Client: The target is an addiction module antitoxin from Pseudomonadota, possibly one domain of it, and the binder is a nanobody, each chain numbered straight through from its first residue.

Target: MNEPLLDYDPASALRDPQAIALFMADAFETGDAGYIAKALGVVARAKGMTELAHETGLSREQLYRSFSEKGNPTLKTLLAVMRALGLDMTARVHGAS

Starting nanobody: QVQLQESGGGLVQAGGSLRLSCAASGTLSEFNVMGWYRQAPGKEREFVAAISRLGHTKYADSVKGRFTISRDNAKNTVYLQMNSLKPEDTAVYYCAVINFYLGGGSTTDYWGQGTQVTVSS

Predicted starting complex, target first:
């Protein structure tokens, strides 16, 4: 089986929403906005930046800048991207196990 | 590169228990997800359970309450405790590790060879 260069592989665990959600949960736990933005960038590149740009209505340049270490996406941008990645946002009490 | 060694499969009667282990050798990224997938004869591979490096977990609905995933980060080993086994749980169980490389913006997944779990009625 040829591994595609592209960010999509139907047999790959990378496309499993559960694995993506778990990775992002670890990223959010850091509480570091730049780190979180960078982590979303990893997932976005795995899905495909062109497809993500289409689904969110953002340019590829806007997505790249938003997901850089210095990025500071608006809440609307964050939510649009998370929804396009198949992720929901929720909250829990800090320190709860 | 990462190599995965599964163990703990076998034959068990319905209602019984098994514990699968998977040790990862090589270098794991700072953030990674370890998990278990399974494939029954004639079916597609399906998600069973996964755990993040910091301990967040997800389970397939079909195994919730019966299976428990855990990991030992010092040993880079993931475990699947399977209780109340049913014949429907019969499958080859595959260990998977997904490395997330924030520095380069890439991800890589690794798969084990699989271990057979057979649950007789």
């Amino acid at each position: 089986m040829n591994e595609p260069l592209l960010d999509y592989d139907p047999a790959s665990a990378l496309r499993d929403p559960q694995a993506i959600a778990l990775f992002m949960a670890d990223a959010f736990e850091t509480g570091d906005a730049g780190y979180i933005a960078k982590a979303l960038g990893v997932v976005a590149r795995a899905k495909g930046m062109t497809e993500l740009a289409h689904e969110t209505g953002l340019s590829r340049e806007q997505l790249y800048r938003s997901f850089s270490e210095k990025g500071n996406p608006t809440l609307k941008t964050l939510l649009a991207v998370m929804r396009a990645l198949g992720l929901d946002m929720t909250a829990r009490v800090h320190g709860a196990s | 590169q990462v190599q995965l060694q599964e163990s703990g499969g076998g034959l068990v009667q319905a209602g019984g228990s098994l514990r699968l282990s998977c040790a990862a050798s090589g270098t794991l990224s700072e953030f990674n997800v370890m998990g278990w997938y399974r494939q029954a004869p004639g079916k597609e591979r399906e998600f069973v359970a996964a755990i993040s490096r910091l301990g967040h977990t997800k389970y397939a609905d079909s195994v919730k309450g019966r299976f428990t995933i855990s990991r030992d980060n010092a040993k880079n080993t993931v475990y699947l405790q399977m209780n109340s086994l049913k014949p429907e749980d019969t499958a080859v169980y595959y260990c998977a590790v997904i490395n997330f490389y924030l520095g380069g913006g890439s991800t890589t997944d690794y798969w084990g060879q699989g271990t057979q779990v057979t649950v007789s009625s």

Every structure here is modelled and every change in binding is a prediction from those models, not a measurement. The first variant carries A to T at position 50 and T to Y at position 57, both in CDR2. What happens?

Consultant: It is predicted to bind worse, so the starting design remains the template. Neither mutation builds much: A50 and T57 only graze the target's L22, and so do T50 and Y57. Nearby, the binder's K58 loses its contact with L22, while F31 picks up the target's A27. The larger side chains may crowd K58, but the contacts don't settle it.

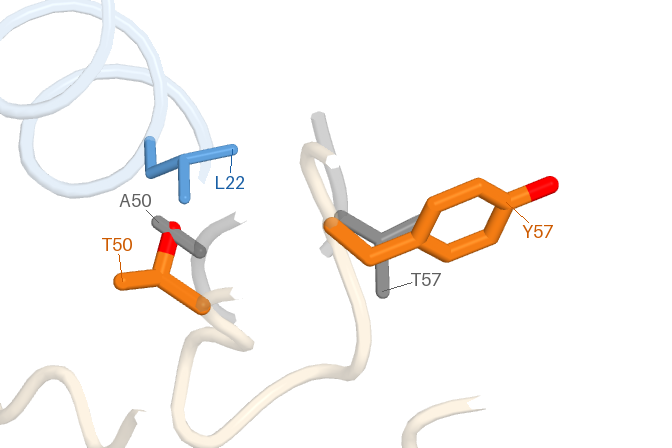
A to T at position 50 and T to Y at position 57, near the target's L22; the old side chains are gray, the new ones orange and the target's residues blue. Dashes in these pictures mark polar contacts in a single prediction; the text counts only contacts that most of the models share.

Client: Next, still on the starting design, L to R at position 54 in CDR2 and F to Y at position 100 in CDR3.

Consultant: Predicted affinity is higher, and this variant becomes the template. L54 lies against the target's D26 and E29, with its backbone hydrogen-bonded to D26. R54 keeps all of that and adds a salt bridge with E29. Y100 stays against the target's F23, as F100 did. A positive charge facing acidic residues is a likely source of the gain, though the two mutations aren't separated.

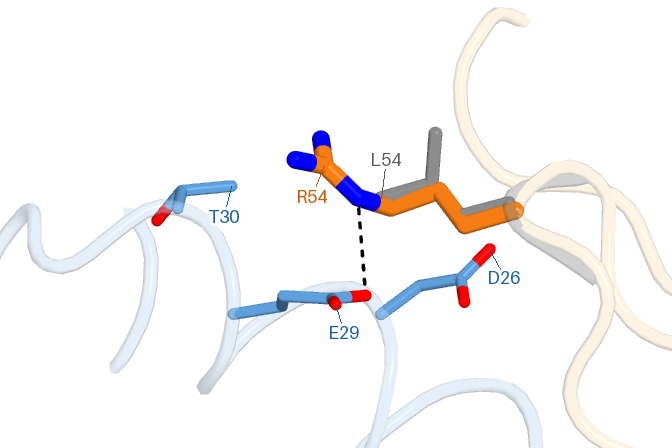
L to R at position 54, with the target's D26, E29 and T30.

Client: On that template, L to R at position 102 and D to S at position 109, both in CDR3?

Consultant: A predicted loss, so the template stays. L102 sits among the target's F23, Y35, K38 and A39; R102 holds no steady contact. D109 hydrogen-bonds to S12 and to the backbone of A13, and touches L14. S109 bonds instead to D9 and the backbone of A11, as the whole pose shifts. A charged side chain probably suits the greasy pocket around F23 poorly, but either mutation could be behind the shift.

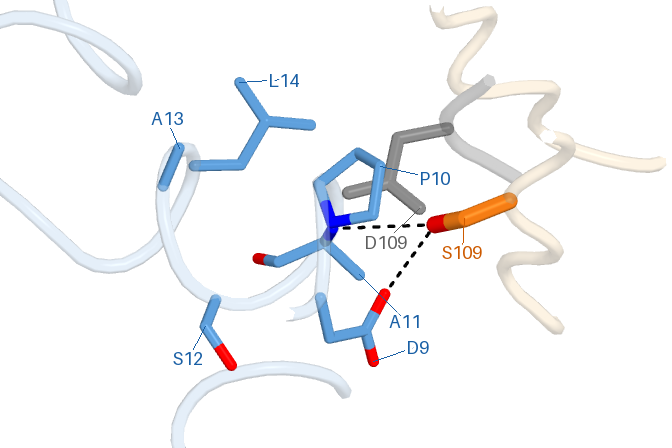
D to S at position 109, with the target's D9, P10, A11, S12, A13 and L14.

Client: What about F to W at position 31 in CDR1 with S to R at position 52 in CDR2?

Consultant: This one is predicted to bind far worse, and the template is unchanged. In the template, F31 touches the target's F23, D26, T30 and Y35, while S52 touches L22 and hydrogen-bonds to D26. The model of the variant is too uncertain to read any new contacts from. Both replacements are bulkier, so crowding is a plausible cause, but it can't be assigned to one position.

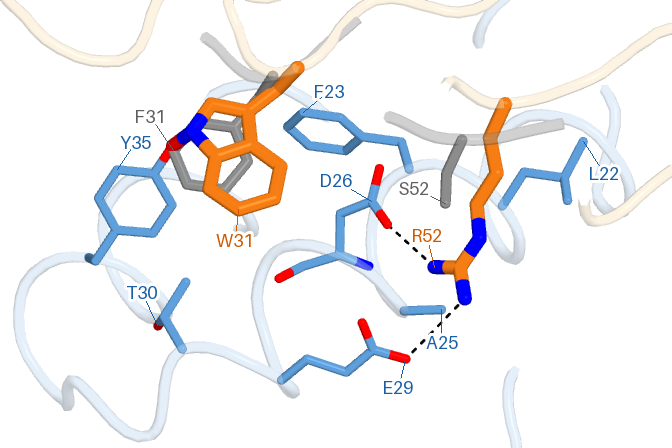
F to W at position 31 and S to R at position 52, with the target's L22, F23, A25, D26, E29, T30 and Y35.

Client: Now I to V at position 51 in CDR2, together with Y to Q at position 100.

Consultant: Predicted affinity is lower, and the template holds. Position 51 only brushes the target's L22 before and after. Q100 reaches L14, F23 and V42, more residues than Y100, which rests on F23 alone. Yet F31 loses T30, V33 loses A19 and Y37 loses A13. Giving up an aromatic ring beside F23 may cost more than the extra contacts return.

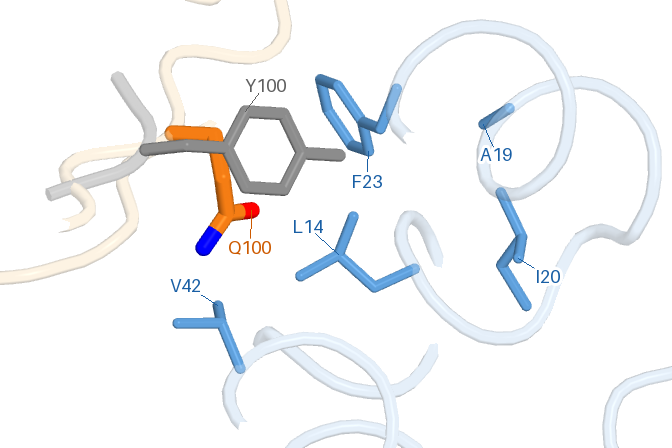
Y to Q at position 100, with the target's L14, A19, I20, F23 and V42.

Client: Then F to Y at position 31 and T to F at position 57?

Consultant: No real change is predicted, so the template is kept. Y31 still sits against the target's F23 and Y35 but lets go of D26 and T30. F57 merely grazes L22, as T57 does. Elsewhere H56 gains D26 and L102 gains V42, which may offset what position 31 gives up.

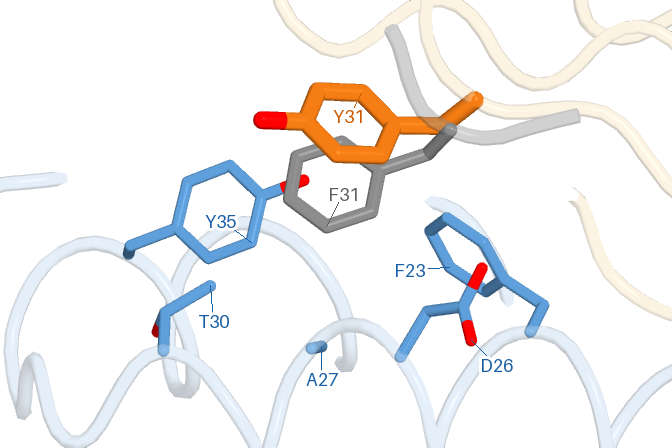
F to Y at position 31, with the target's F23, D26, A27, T30 and Y35.

Client: Two serines in CDR2: T to S at position 57 and K to S at position 58.

Consultant: Again the prediction is about level, and the template stays. K58 touches the target's L22; S58 keeps that contact and adds a hydrogen bond to Q18. S57 does as little as T57. H56 gains a contact with E29, while Y37 loses one with D16. A small polar side chain seems tolerated at position 58, where Q18 offers it a polar partner.

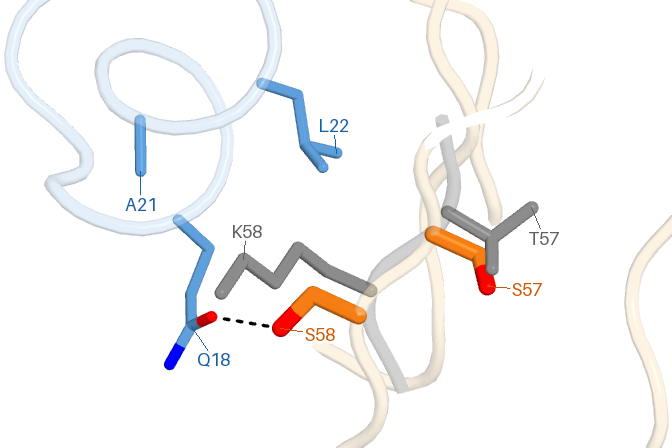
K to S at position 58 and T to S at position 57, with the target's Q18, A21 and L22.

Client: And E to D at position 30 in CDR1 with Y to I at position 100?

Consultant: It is predicted to bind worse; the template doesn't move. E30 has only a marginal contact with the target's Y35, and D30 has none that lasts. I100 still lies on F23, but F31 loses T30, V33 loses A19 and Y37 loses D16. I100 is greasy but not aromatic, which again hints that a ring matters beside F23, though E to D is a second suspect.

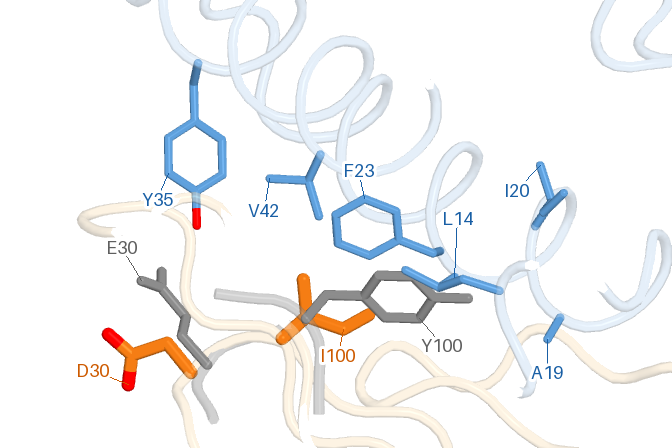
Y to I at position 100 and E to D at position 30, with the target's L14, A19, I20, F23, Y35 and V42.

Client: Suppose position 100 goes from Y to F, alongside T to V at position 107 in CDR3.

Consultant: The two designs are predicted to bind about equally, so the template remains. F100 stays on the target's F23, consistent with either aromatic side chain serving there. T107 skims L14 and V42, whereas V107 settles against L14 and A46, a greasy side chain meeting greasy neighbours. Y37 loses its contact with A13.

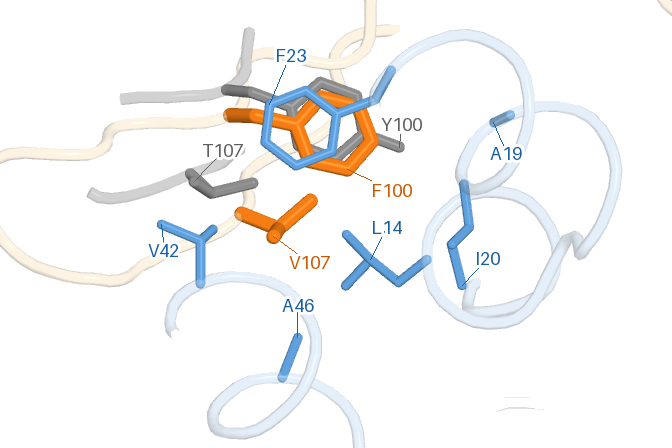
Y to F at position 100 and T to V at position 107, with the target's L14, A19, I20, F23, V42 and A46.

Client: Keep Y100, then, and pair T to V at position 107 with K to R at position 58.

Consultant: A predicted gain, and this variant is the new template. R58 holds the target's L22 as K58 did, and adds contact and a hydrogen bond with Q18. V107 again meets L14 and A46. The backbone of G105 also bonds to the target's R45. The extra polar reach of R58 probably helps, but V107 may contribute too.

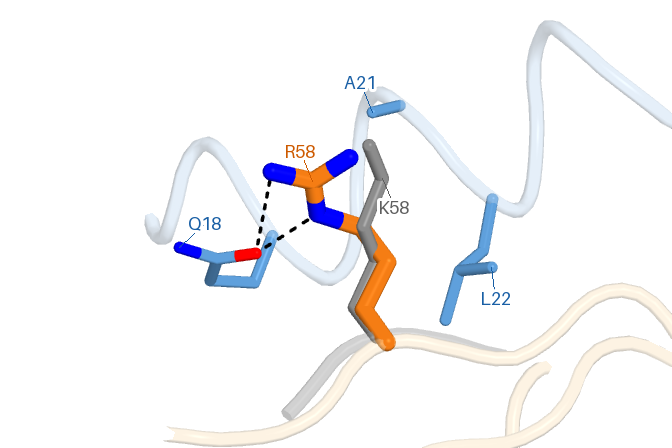
K to R at position 58, with the target's Q18, A21 and L22.

Client: From this new template, H to M at position 56 in CDR2 and R to Y at position 58?

Consultant: Predicted affinity is much lower, and the template stands. H56 touches the target's A25 and E29 and hydrogen-bonds to E29; M56 keeps only A25. Y58 still touches Q18 and L22 but drops the hydrogen bond to Q18. Losing two polar links at once is a reasonable explanation, with no way to divide the blame.

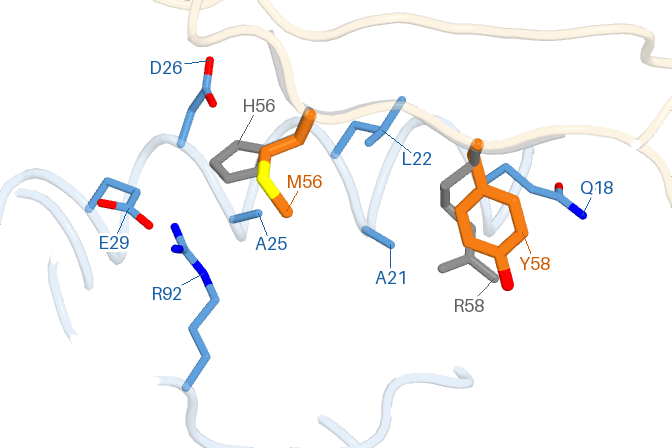
H to M at position 56 and R to Y at position 58, with the target's Q18, A21, L22, A25, D26, E29 and R92.

Client: What of R to K at position 53 in CDR2 with L to E at position 102?

Consultant: A large predicted loss; the template is retained. K53 keeps the backbone hydrogen bond to the target's D26 that R53 makes. E102 forms a salt bridge with K38 but abandons F23 and V42, and F31 loses D26, A27 and T30. The new charge pair apparently doesn't repay the lost greasy contact.

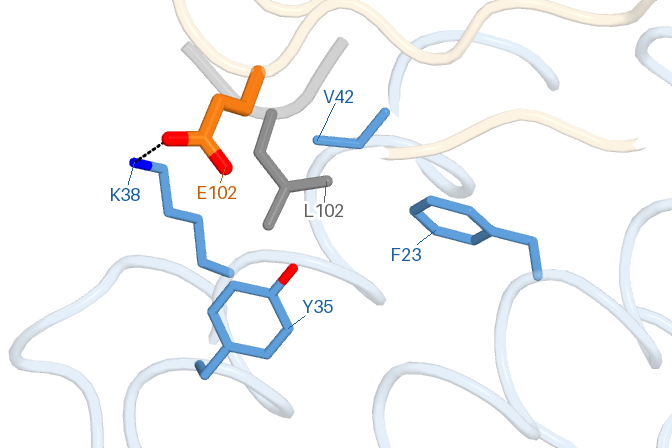
L to E at position 102, with the target's F23, Y35, K38 and V42.

Client: Then F to Q at position 31 and G to N at position 105 in CDR3.

Consultant: This variant is predicted to bind better and becomes the template. Q31 gives up the target's D26, A27 and T30, but keeps F23 and Y35 and hydrogen-bonds to Y35. N105 trades G105's backbone bond to R45 for a hydrogen bond to K38, while still touching R45. New polar links may outweigh the lost contact area, though the share of each mutation is unknown.

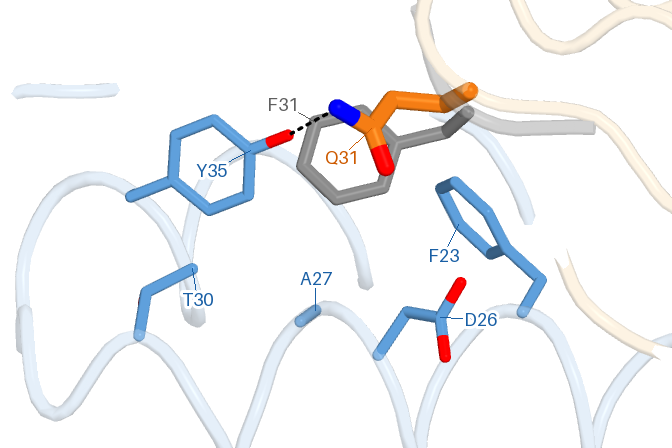
F to Q at position 31, with the target's F23, D26, A27, T30 and Y35.

Client: On that template, Y to V at position 100 and L to P at position 102?

Consultant: It is predicted to bind far worse, so the template is unchanged. V100 touches the target's F23 and V42, where Y100 touches F23 and V43. P102 keeps only K38 of the four residues L102 meets: F23, Y35, K38 and V42. Proline is likely too short and rigid to fill leucine's place, and the missing ring at position 100 may add to the loss.

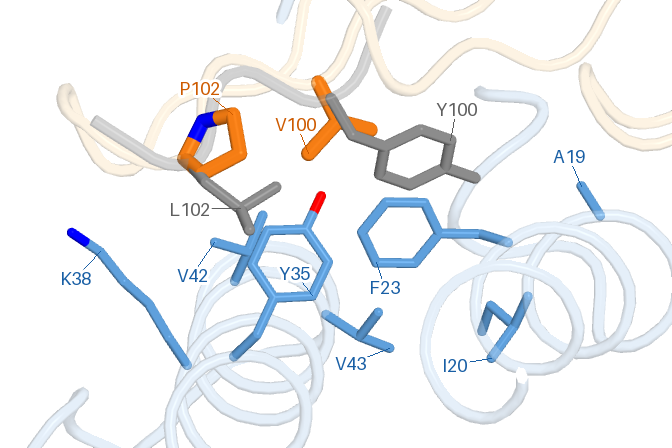
L to P at position 102 and Y to V at position 100, with the target's A19, I20, F23, Y35, K38, V42 and V43.

Client: The same Y to V at position 100, but with H to V at position 56 instead.

Consultant: Another large predicted loss, and the template stays. V56 touches the target's L22 and A25 but can't replace H56's hydrogen bond to E29. R54 also loses its salt bridge with E29, and R58 its hydrogen bond to Q18. A greasy side chain seems ill suited beside the acidic E29, though V100 shares the blame.

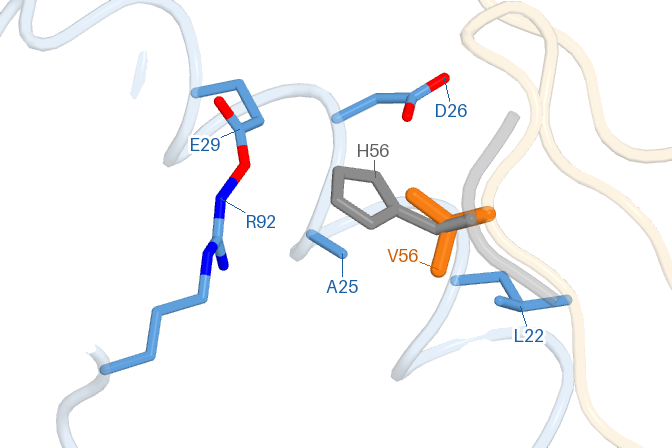
H to V at position 56, with the target's L22, A25, D26, E29 and R92.

Client: How about S to H at position 52 and S to N at position 106 in CDR3?

Consultant: Predicted affinity is far lower, and the template is kept. S52 touches the target's L22 and hydrogen-bonds to D26; S106 only skirts V42. The variant's modelled placement can't be trusted, so its contacts explain nothing directly. Histidine's bulk at position 52 is one possible cause.

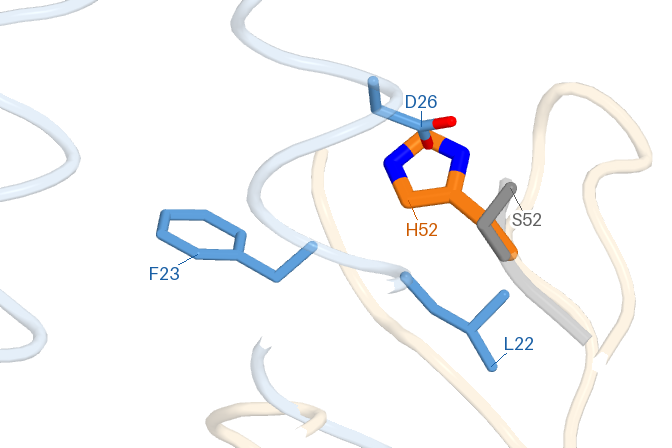
S to H at position 52, laid onto the earlier design's pose, with the target's L22, F23 and D26.

Client: And Y to P at position 100 with D to S at position 109?

Consultant: It is predicted to bind far worse, leaving the template in place. P100 keeps the target's F23 but loses V43. S109 merely grazes D9 and A13, giving up D109's hydrogen bonds to S12 and the backbone of A13 and its contact with L14. Losing the acidic side chain's bonds plausibly hurts, as may losing the ring.

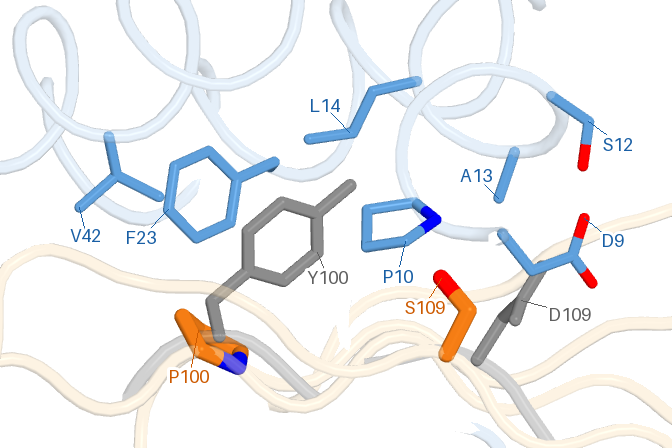
D to S at position 109 and Y to P at position 100, with the target's D9, P10, S12, A13, L14, F23 and V42.

Client: So which design comes out best overall?

Consultant: The template with Q31, R54, R58, Y100, N105 and V107, which is predicted to bind far better than the starting nanobody.

Final nanobody: QVQLQESGGGLVQAGGSLRLSCAASGTLSEQNVMGWYRQAPGKEREFVAAISRRGHTRYADSVKGRFTISRDNAKNTVYLQMNSLKPEDTAVYYCAVINYYLGGNSVTDYWGQGTQVTVSS

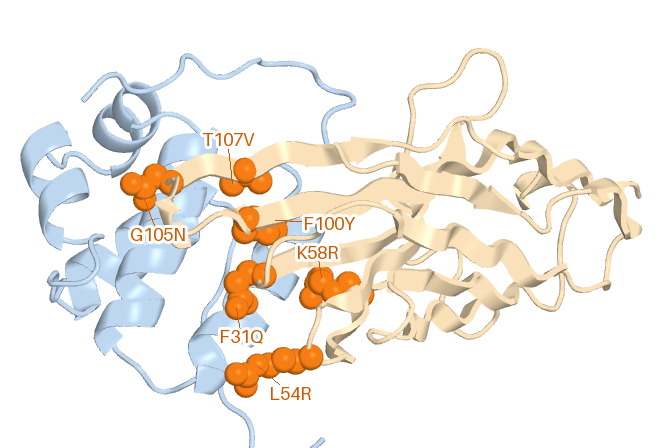
The whole final complex, with the target pale blue, the binder pale orange and the side chains that differ from the start shown as orange spheres.

Client: What does this target want from a binder?

Consultant: The predictions favor a greasy centre ringed by polar links. At the centre, leucine at position 102 sits among the target's F23, Y35, K38 and V42; arginine, glutamate and proline there all came with losses. Position 100 favors an aromatic side chain against F23: tyrosine and phenylalanine look similar, while glutamine, isoleucine, valine and proline all appear in weaker variants. Valine at position 107 suits L14, V42 and A46.

Around that, the acidic D26 and E29 favor arginine at position 54 and histidine at position 56, where methionine and valine both accompany large losses. Position 52 seems to need a small serine near D26. Arginine at position 58 reaches Q18, and aspartate at position 109 holds S12 and A13. At position 31, glutamine looks good and tyrosine is tolerated; asparagine at position 105 can bond to K38.

What to avoid is bulk at position 52, charge at position 102, and trading away the polar side chains at positions 56 and 109. Since every variant carries two mutations, these remain leanings for single positions, not proofs.